# Changing a nanobody against a bS18 acetyltransferase

The target is [ribosomal protein bS18]-alanine N-acetyltransferase from Mediterraneibacter: MEANMENHAEITLRSATAEDLEEIETLERKCFTDPWSLRSLQESLAEKNTGCIVAVRSGNILGYVLYGAVLDECEIYRIAVAKSGRRQRIGALLLKNLEEISKDHQIMRILLDVREKNEGARGFYASMGFSVDGVRKNFYQNPGDHAVLMSKVLK

The starting nanobody, numbered sequentially like the target: QVQLQESGGGLVQAGGSLRLSCTASGRTFSRLAVGWFRQAPGKDREFVAAISGSGGRTDNAGSVKGRFTISRDNAKNTVYLQMNSLKPEDTAVYYCAAGKPYDSDREEYYQYWGQGTQVTVSS

Backbone model:
């Protein structure tokens, strides 16, 4: 007799609040060699037309996307997924939720920059329908790297 | 680093038309919104029109609605301002600006600016 699968805590997507930022900063440090500080996260979230979506399971943030809308375009400022969340397609859930929100606000395009050397992230964005727009040389520091500019046109 | 160059200004009679162009260096110009601002002698610089990076959204100042049309051709890294039914009150230096504005009519949100081109409308 196979046992029933244990219930899996559902993944919930919601808007971040100021109370989430310390946990987001912790995730930043685990995901990036050049993490944003808590102060930078606070200042960014306070900006007009800026939003942040978190993916949560059992009270823990598994990933987040910080974004800003400018006219008919949405720019992803930061996106991070905990290692455990990568097996659960958290990145795709975050991007799909951002796409739905963007369409509801008449956004025509989502934009991002990604390290040229980050082949995994570039492949992920390509699989999600992003196309390469260009390269900004020496955009990143610690370590130095180019930025590949990518965008997705929303239907 | 983006550098902007305006062209197409000049002298025109009232009722006439001009087309201004703003050409940019850099492959990322298509990701920037572009605004046109103008400054008449003795007045503050004022918003004229703006276009999103994709070209999907345009905004016009009330004083130019129905007369001015902003458009862009991202393959040529160029934004156009078609100015029809020109009036003496449209006489000004016209500036092209690019950036990521939250409000299209707030010049402080535009990071890059051209040198300006003179438009003179005679009565």
């Amino acid at each position: 007799m196979e046992a029933n699968m244990e219930n899996h805590a559902e993944i919930t997507l919601r808007s971040a609040t100021a109370e989430d930022l310390e946990e987001i900063e912790t995730l930043e440090r685990k995901c990036f060699t050049d993490p944003w500080s808590l102060r930078s996260l606070q200042e960014s979230l306070a900006e007009k037309n800026t939003g942040c979506i978190v993916a949560v399971r059992s009270g823990n943030i598994l990933g987040y996307v910080l974004y800003g809308a400018v006219l008919d375009e949405c720019e992803i400022y930061r996106i991070a997924v905990a290692k455990s969340g990568r097996r659960q397609r958290i990145g795709a859930l975050l991007l799909k939720n951002l796409e739905e929100i963007s369409k509801d606000h008449q956004i025509m395009r989502i934009l991002l920059d990604v390290r040229e050397k980050n082949e995994g992230a570039r492949g992920f964005y390509a699989s999600m329908g992003f196309s390469v727009d260009g390269v900004r040389k020496n955009f990143y520091q610690n370590p130095g790297d180019h930025a590949v500019l990518m965008s997705k046109v929303l239907k | 680093q983006v550098q902007l160059q305006e062209s197409g200004g000049g002298l025109v009679q009232a009722g006439g038309s001009l087309r201004l162009s703003c050409t940019a260096s850099g492959r990322t110009f298509s990701r920037l919104a572009v605004g046109w601002f103008r400054q008449a002698p003795g007045k503050d610089r004022e918003f004229v029109a703006a276009i999103s990076g994709s070209g999907g959204r345009t905004d016009n100042a009330g004083s130019v609605k129905g007369r001015f049309t902003i458009s862009r051709d991202n393959a040529k890294n160029t934004v156009y301002l078609q100015m029809n039914s020109l009036k003496p009150e449209d006489t000004a230096v016209y500036y092209c600006a690019a950036g990521k504005p939250y409000d299209s009519d707030r010049e402080e949100y535009y990071q890059y600016w051209g040198q300006g081109t003179q438009v003179t409308v005679s009565s």

Every structure and binding outcome here is computed, and none is measured.

## S104K

If I introduce S104K, does binding go down?

Prediction: Yes, it drops. The binder's Ser104, in CDR3, only grazes target Leu71. With lysine there, the complex cannot be modelled reliably, and so faint a contact does not explain why. The starting design remains the running best.

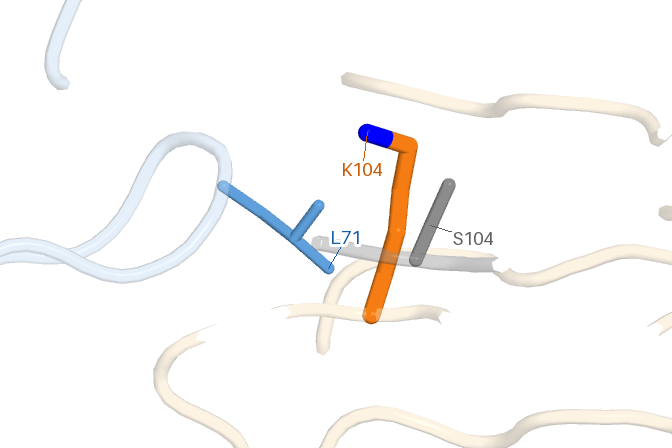
S104K near target Leu71, with the old side chain gray, the new one orange and target residues blue. In every panel, a dashed line is a polar contact in that particular model; a bond that most other predictions lack is treated as absent in the text.

## Y102F

A quick check on Y102F: gain, loss or wash?

Prediction: Loss. In CDR3, the binder's Tyr102 hydrogen-bonds to target Glu47 and Tyr77 and rests against Lys48, Asn49 and Val70. Phenylalanine keeps the ring but lacks the hydroxyl, and its binding arrangement is uncertain. The hydroxyl probably helps anchor the loop, so tyrosine stays.

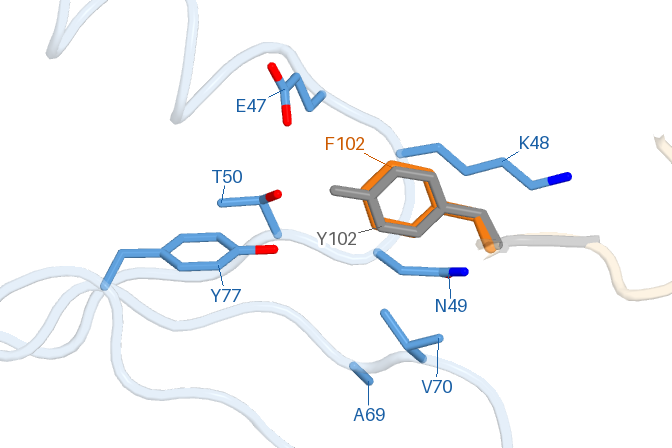
Y102F laid onto the earlier design's pose, near target Glu47, Lys48, Asn49, Val70 and Tyr77.

## K100H

Would the K100H variant bind better or worse than the running best?

Prediction: Much worse. The binder's Lys100, in CDR3, lies against target Val70 and forms a salt bridge with Glu75. Histidine is shorter and mostly uncharged, so it likely cannot replace that pairing. No dependable complex emerges, and lysine stays.

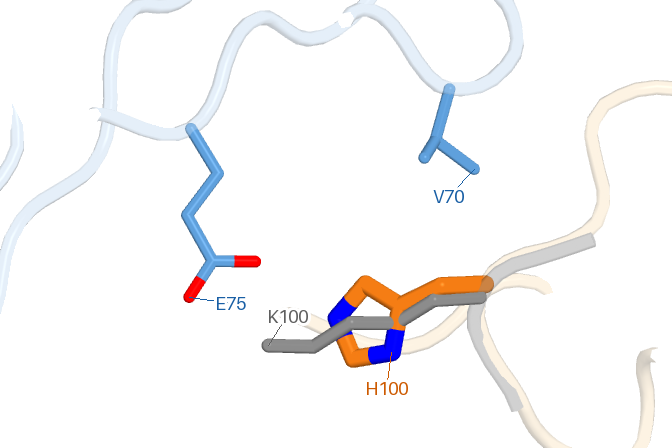
K100H laid onto the earlier design's pose, near target Val70 and Glu75.

## K100E

If the running best acquires K100E, which way does binding move?

Prediction: Sharply downward. The binder trades its salt bridge to target Glu75 for a negative charge that would probably repel that residue. The variant's placement is too uncertain to confirm this, and the change is dropped.

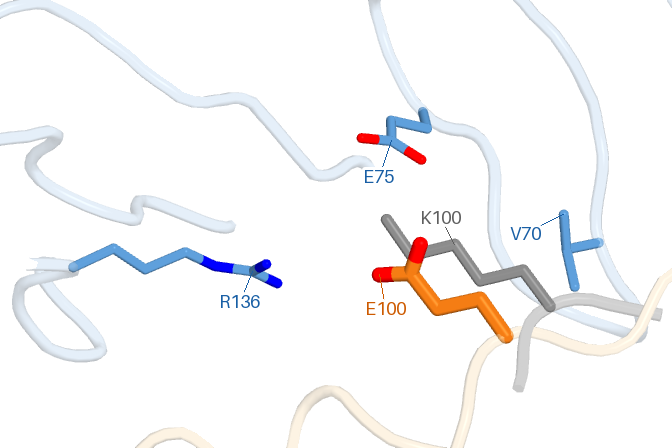
K100E near target Val70, Glu75 and Arg136.

## A33I

What does A33I do to binding strength?

Prediction: It increases greatly. The binder's Ala33, in CDR1, hardly reaches target Leu71, whereas isoleucine nestles against both Val70 and Leu71. The larger hydrocarbon plausibly fills a gap beside these hydrophobic residues.

Elsewhere, binder Arg31 gains a salt bridge with target Asp133, and binder Ser52 meets Glu73. Binder Thr28 and Lys100 lose touch with target Arg136 and Val70, respectively. This design becomes the running best.

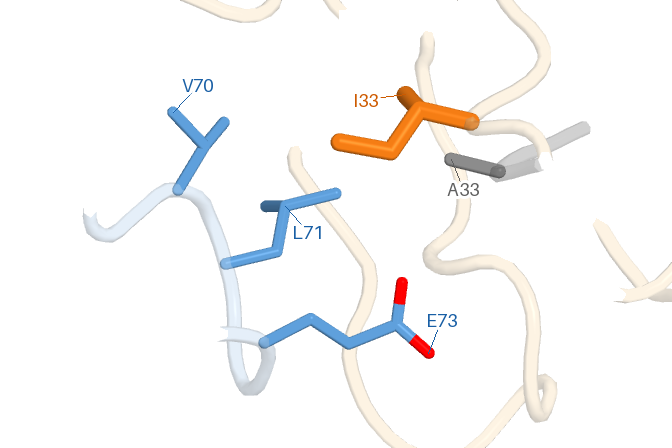
A33I near target Val70, Leu71 and Glu73.

## S104K on the A33I design

I can only afford variants that improve binding. Does S104K qualify here?

Prediction: It qualifies; binding goes up. The binder's Ser104 now sits against target Leu71, as does its replacement. Binder Tyr102 gains a hydrogen bond to target Ser44, while binder Ile33 loses contact with Leu71.

This same change hurts the starting design, so its value depends on context. Perhaps Ile33 settles the binder where lysine can be accommodated. The running best is now A33I/S104K.

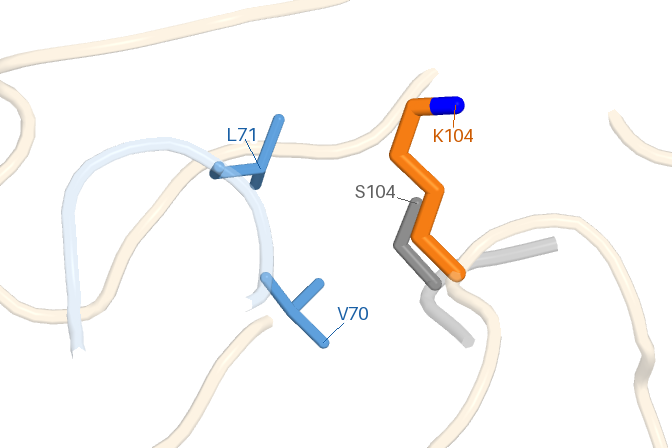
S104K near target Val70 and Leu71.

## I51W

If I introduce I51W, does binding go down?

Prediction: Yes, steeply. The binder's Ile51, in CDR2, just brushes target Leu71, and tryptophan leaves no trustworthy model of the complex. Its bulky rings may disturb the loop's shape. Isoleucine stays.

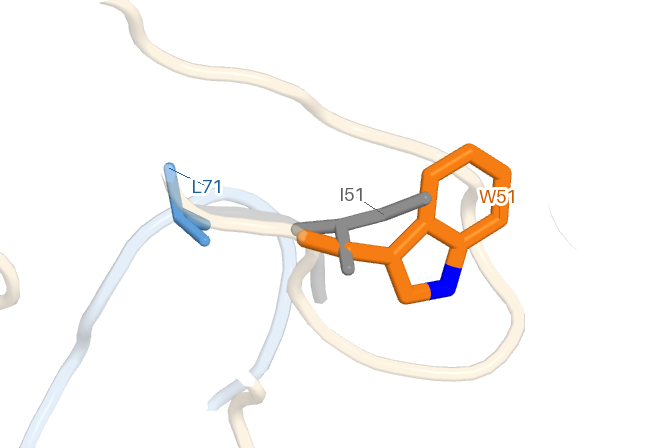
I51W laid onto the earlier design's pose, near target Leu71.

## K100R

Is K100R a gain, a loss or a wash?

Prediction: Gain. The binder's Lys100 now forms salt bridges with target Glu75 and Asp113, and arginine keeps the same partners. The contacts alone do not explain the improvement, though arginine's broad, charged tip may span these acids more comfortably. The running best becomes A33I/S104K/K100R.

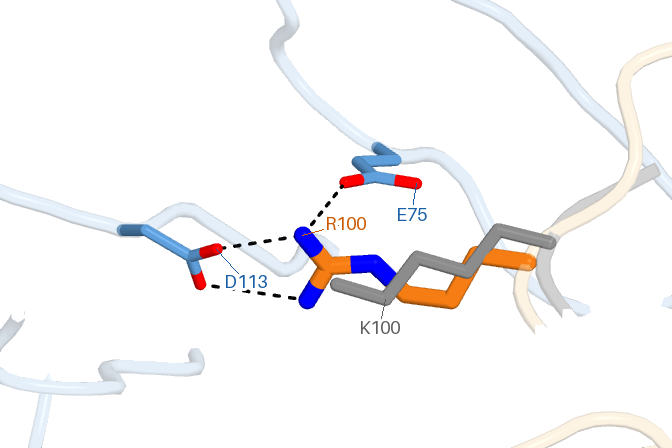
K100R near target Glu75 and Asp113.

## R31F

Would R31F bind better or worse than the running best?

Prediction: Worse. In CDR1, the binder's Arg31 forms salt bridges with target Asp113 and Asp133, hydrogen-bonds to the backbone of Leu112 and Met150, and lies along Leu111 and Leu149. Phenylalanine still meets Leu111, Asp133 and Leu149 and adds Arg109, but makes none of the polar bonds.

Binder Arg100 also ends up near the like-charged target Arg136, and binder Tyr102 loses its Ser44 bond. Hydrophobic contact alone seems insufficient here, so arginine stays.

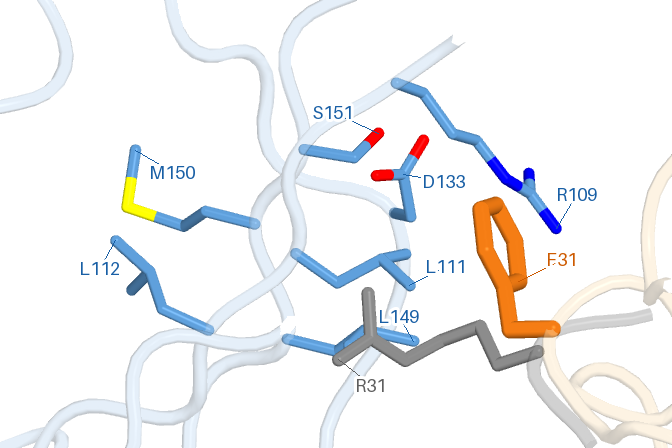
R31F near target Arg109, Leu111, Leu112, Asp133, Leu149 and Met150.

## D59F

Suppose the running best acquires D59F: which way does binding move?

Prediction: Far downward. The binder's Asp59, in CDR2, skims target Leu71, while phenylalanine finds no lasting partner. Binder Ile33 regains Leu71, but binder Arg57 loses it, and Tyr102 gives up its hydrogen bonds to target Ser44 and Asn49. The ring may unsettle the neighboring loops, and it is not kept.

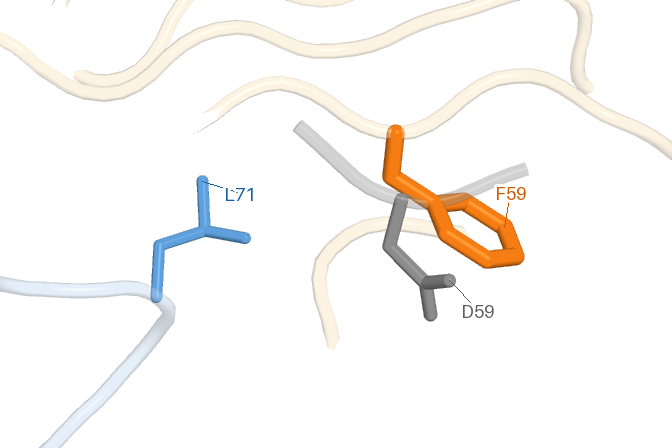
D59F near target Leu71.

## S30G

How does S30G affect binding strength?

Prediction: It is essentially unaffected. The binder's Ser30, in CDR1, hydrogen-bonds to target Arg109 through its backbone. Glycine makes the same bond, suggesting that the side chain adds little. With no gain, serine stays.

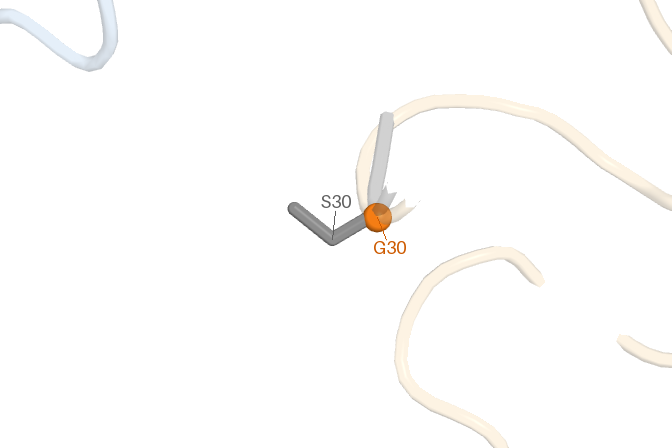
S30G, with no target residue close enough to be drawn.

## Y109S

My budget covers only improvements. Does Y109S qualify?

Prediction: It doesn't; binding is flat. The binder's Tyr109, in CDR3, touches and hydrogen-bonds to target Glu47. Serine holds no stable contact, but binder Arg106 picks up a salt bridge with Glu47, which may compensate.

Hydrogen bonds from binder Arg31, Ser54 and Tyr102 to target Leu112, Glu73 and Ser44, respectively, also lapse, and binder Arg100 nears the like-charged target Arg109, all at little net cost. Tyrosine stays.

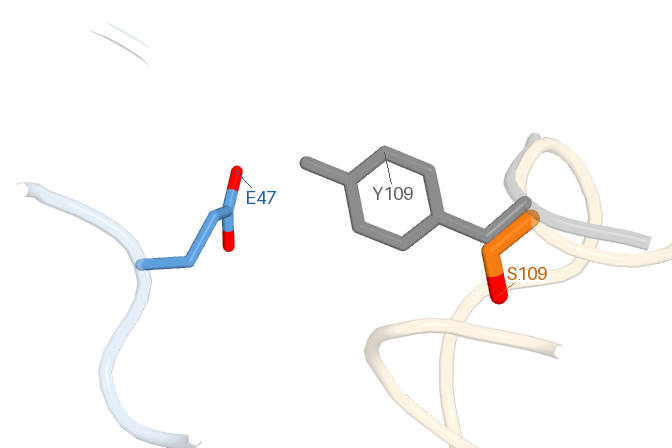
Y109S near target Glu47.

## D59E

If I introduce D59E, does binding go down?

Prediction: No, it holds steady. The longer glutamate turns the binder's glancing contact with target Leu71 into a fuller one, without evident benefit. This position seems to tolerate a similar acid much better than an aromatic ring. Aspartate stays.

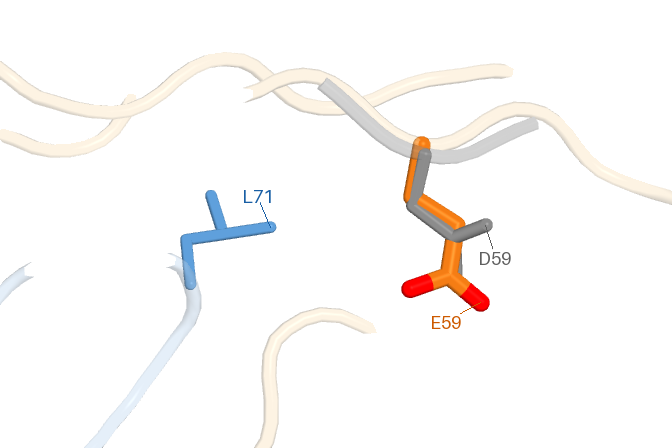
D59E near target Leu71.

## S54M

And S54M: gain, loss or wash?

Prediction: Wash. The binder's Ser54, in CDR2, makes a backbone hydrogen bond to target Glu73. Methionine leans against target Arg109 instead, and binder Tyr102 loses its Ser44 bond. The new contact may offset those losses, and the running best is unchanged.

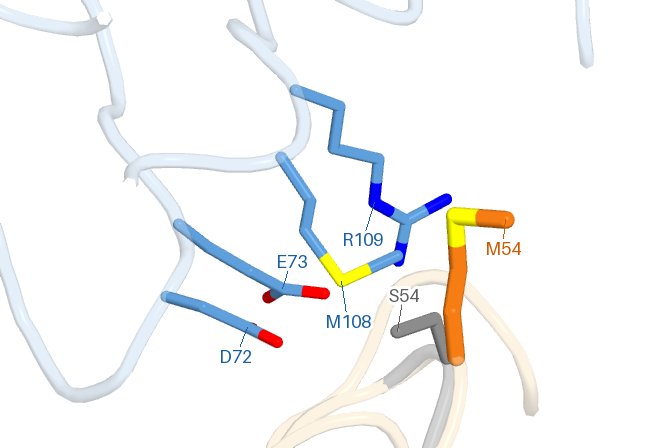
S54M near target Asp72, Glu73, Met108 and Arg109.

## P101F

Would P101F bind better or worse than the running best?

Prediction: Much worse. The binder's Pro101 has only marginal contact with target Val70, yet with phenylalanine the binder cannot be placed with confidence. Proline's rigid backbone may hold its CDR3 neighbors, Arg100 and Tyr102, in position, or the new ring may simply not fit. Proline stays.

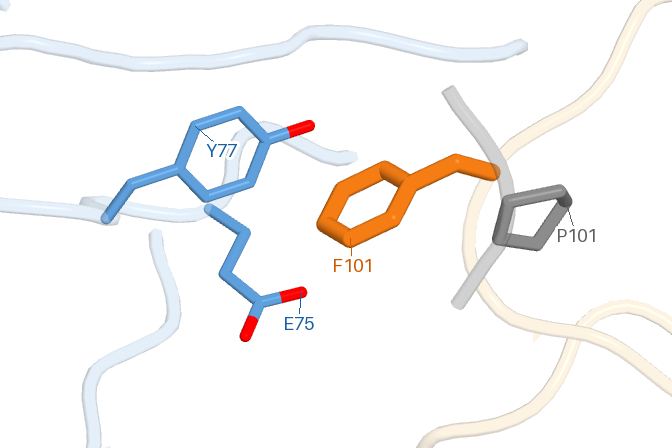
P101F near target Glu75 and Tyr77.

## S52M

If the running best acquires S52M, where does binding go?

Prediction: Down, by a wide margin. In CDR2, the binder's Ser52 tucks against target Leu71 and Glu73 and hydrogen-bonds to Asp72. Methionine yields no reliable arrangement, probably because it lacks the hydroxyl and needs more room. Serine stays.

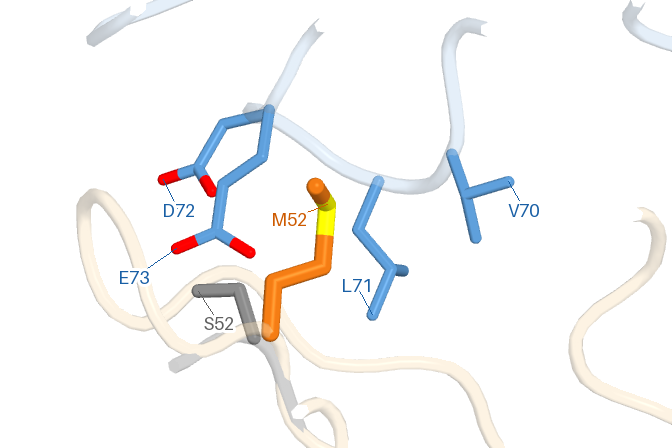
S52M laid onto the earlier design's pose, near target Val70, Leu71, Asp72 and Glu73.

## R100H

What is the impact of R100H on binding strength?

Prediction: It decreases. Histidine still touches target Glu75 and hydrogen-bonds to it, but the binder's salt bridges to Glu75 and Asp113 disappear. Together with the other changes at this position, that suggests a need for a long, positively charged side chain. Arginine stays.

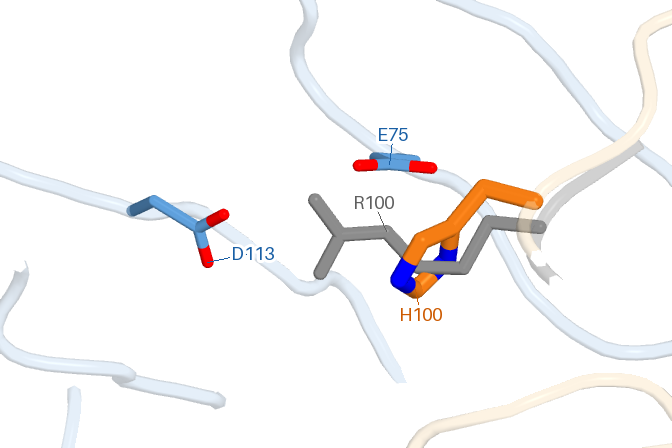
R100H near target Glu75 and Asp113.

## What this target wants

The best design overall is A33I/S104K/K100R, predicted to bind far better than the start, with a confidently modelled interface: QVQLQESGGGLVQAGGSLRLSCTASGRTFSRLIVGWFRQAPGKDREFVAAISGSGGRTDNAGSVKGRFTISRDNAKNTVYLQMNSLKPEDTAVYYCAAGRPYDKDREEYYQYWGQGTQVTVSS

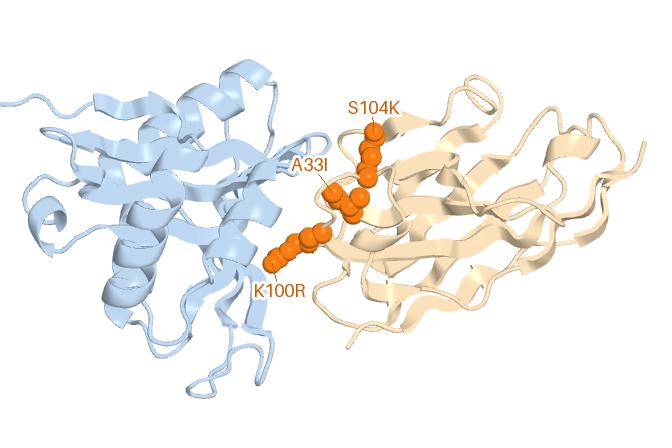
The final complex, with the target pale blue, the binder pale orange and side chains that differ from the start as orange spheres.

The predictions favor positive charge facing the target's acids: arginine at binder position 31 for Asp113 and Asp133, and arginine, ahead of lysine, at position 100 for Glu75 and Asp113. They also favor hydrophobic contact at target Val70 and Leu71. Isoleucine at binder position 33 supplies it, and lysine at 104 helps only in the design that already has that isoleucine.

Well-placed hydroxyls appear to matter too. The predictions favor a small serine at binder position 52 for target Asp72, and tyrosine at 102, near target Ser44, Glu47 and Tyr77. Binder positions 30, 54 and 109 tolerate the changes tried, as does 59 when it stays acidic.

The changes to avoid, by these predictions, are removing the positive charge at binder position 31 or 100, stripping the hydroxyl from 102, and enlarging 52 to methionine. Large aromatic rings at 51, 59 and 101 also fare badly, so a residue with little target contact is not necessarily free to change.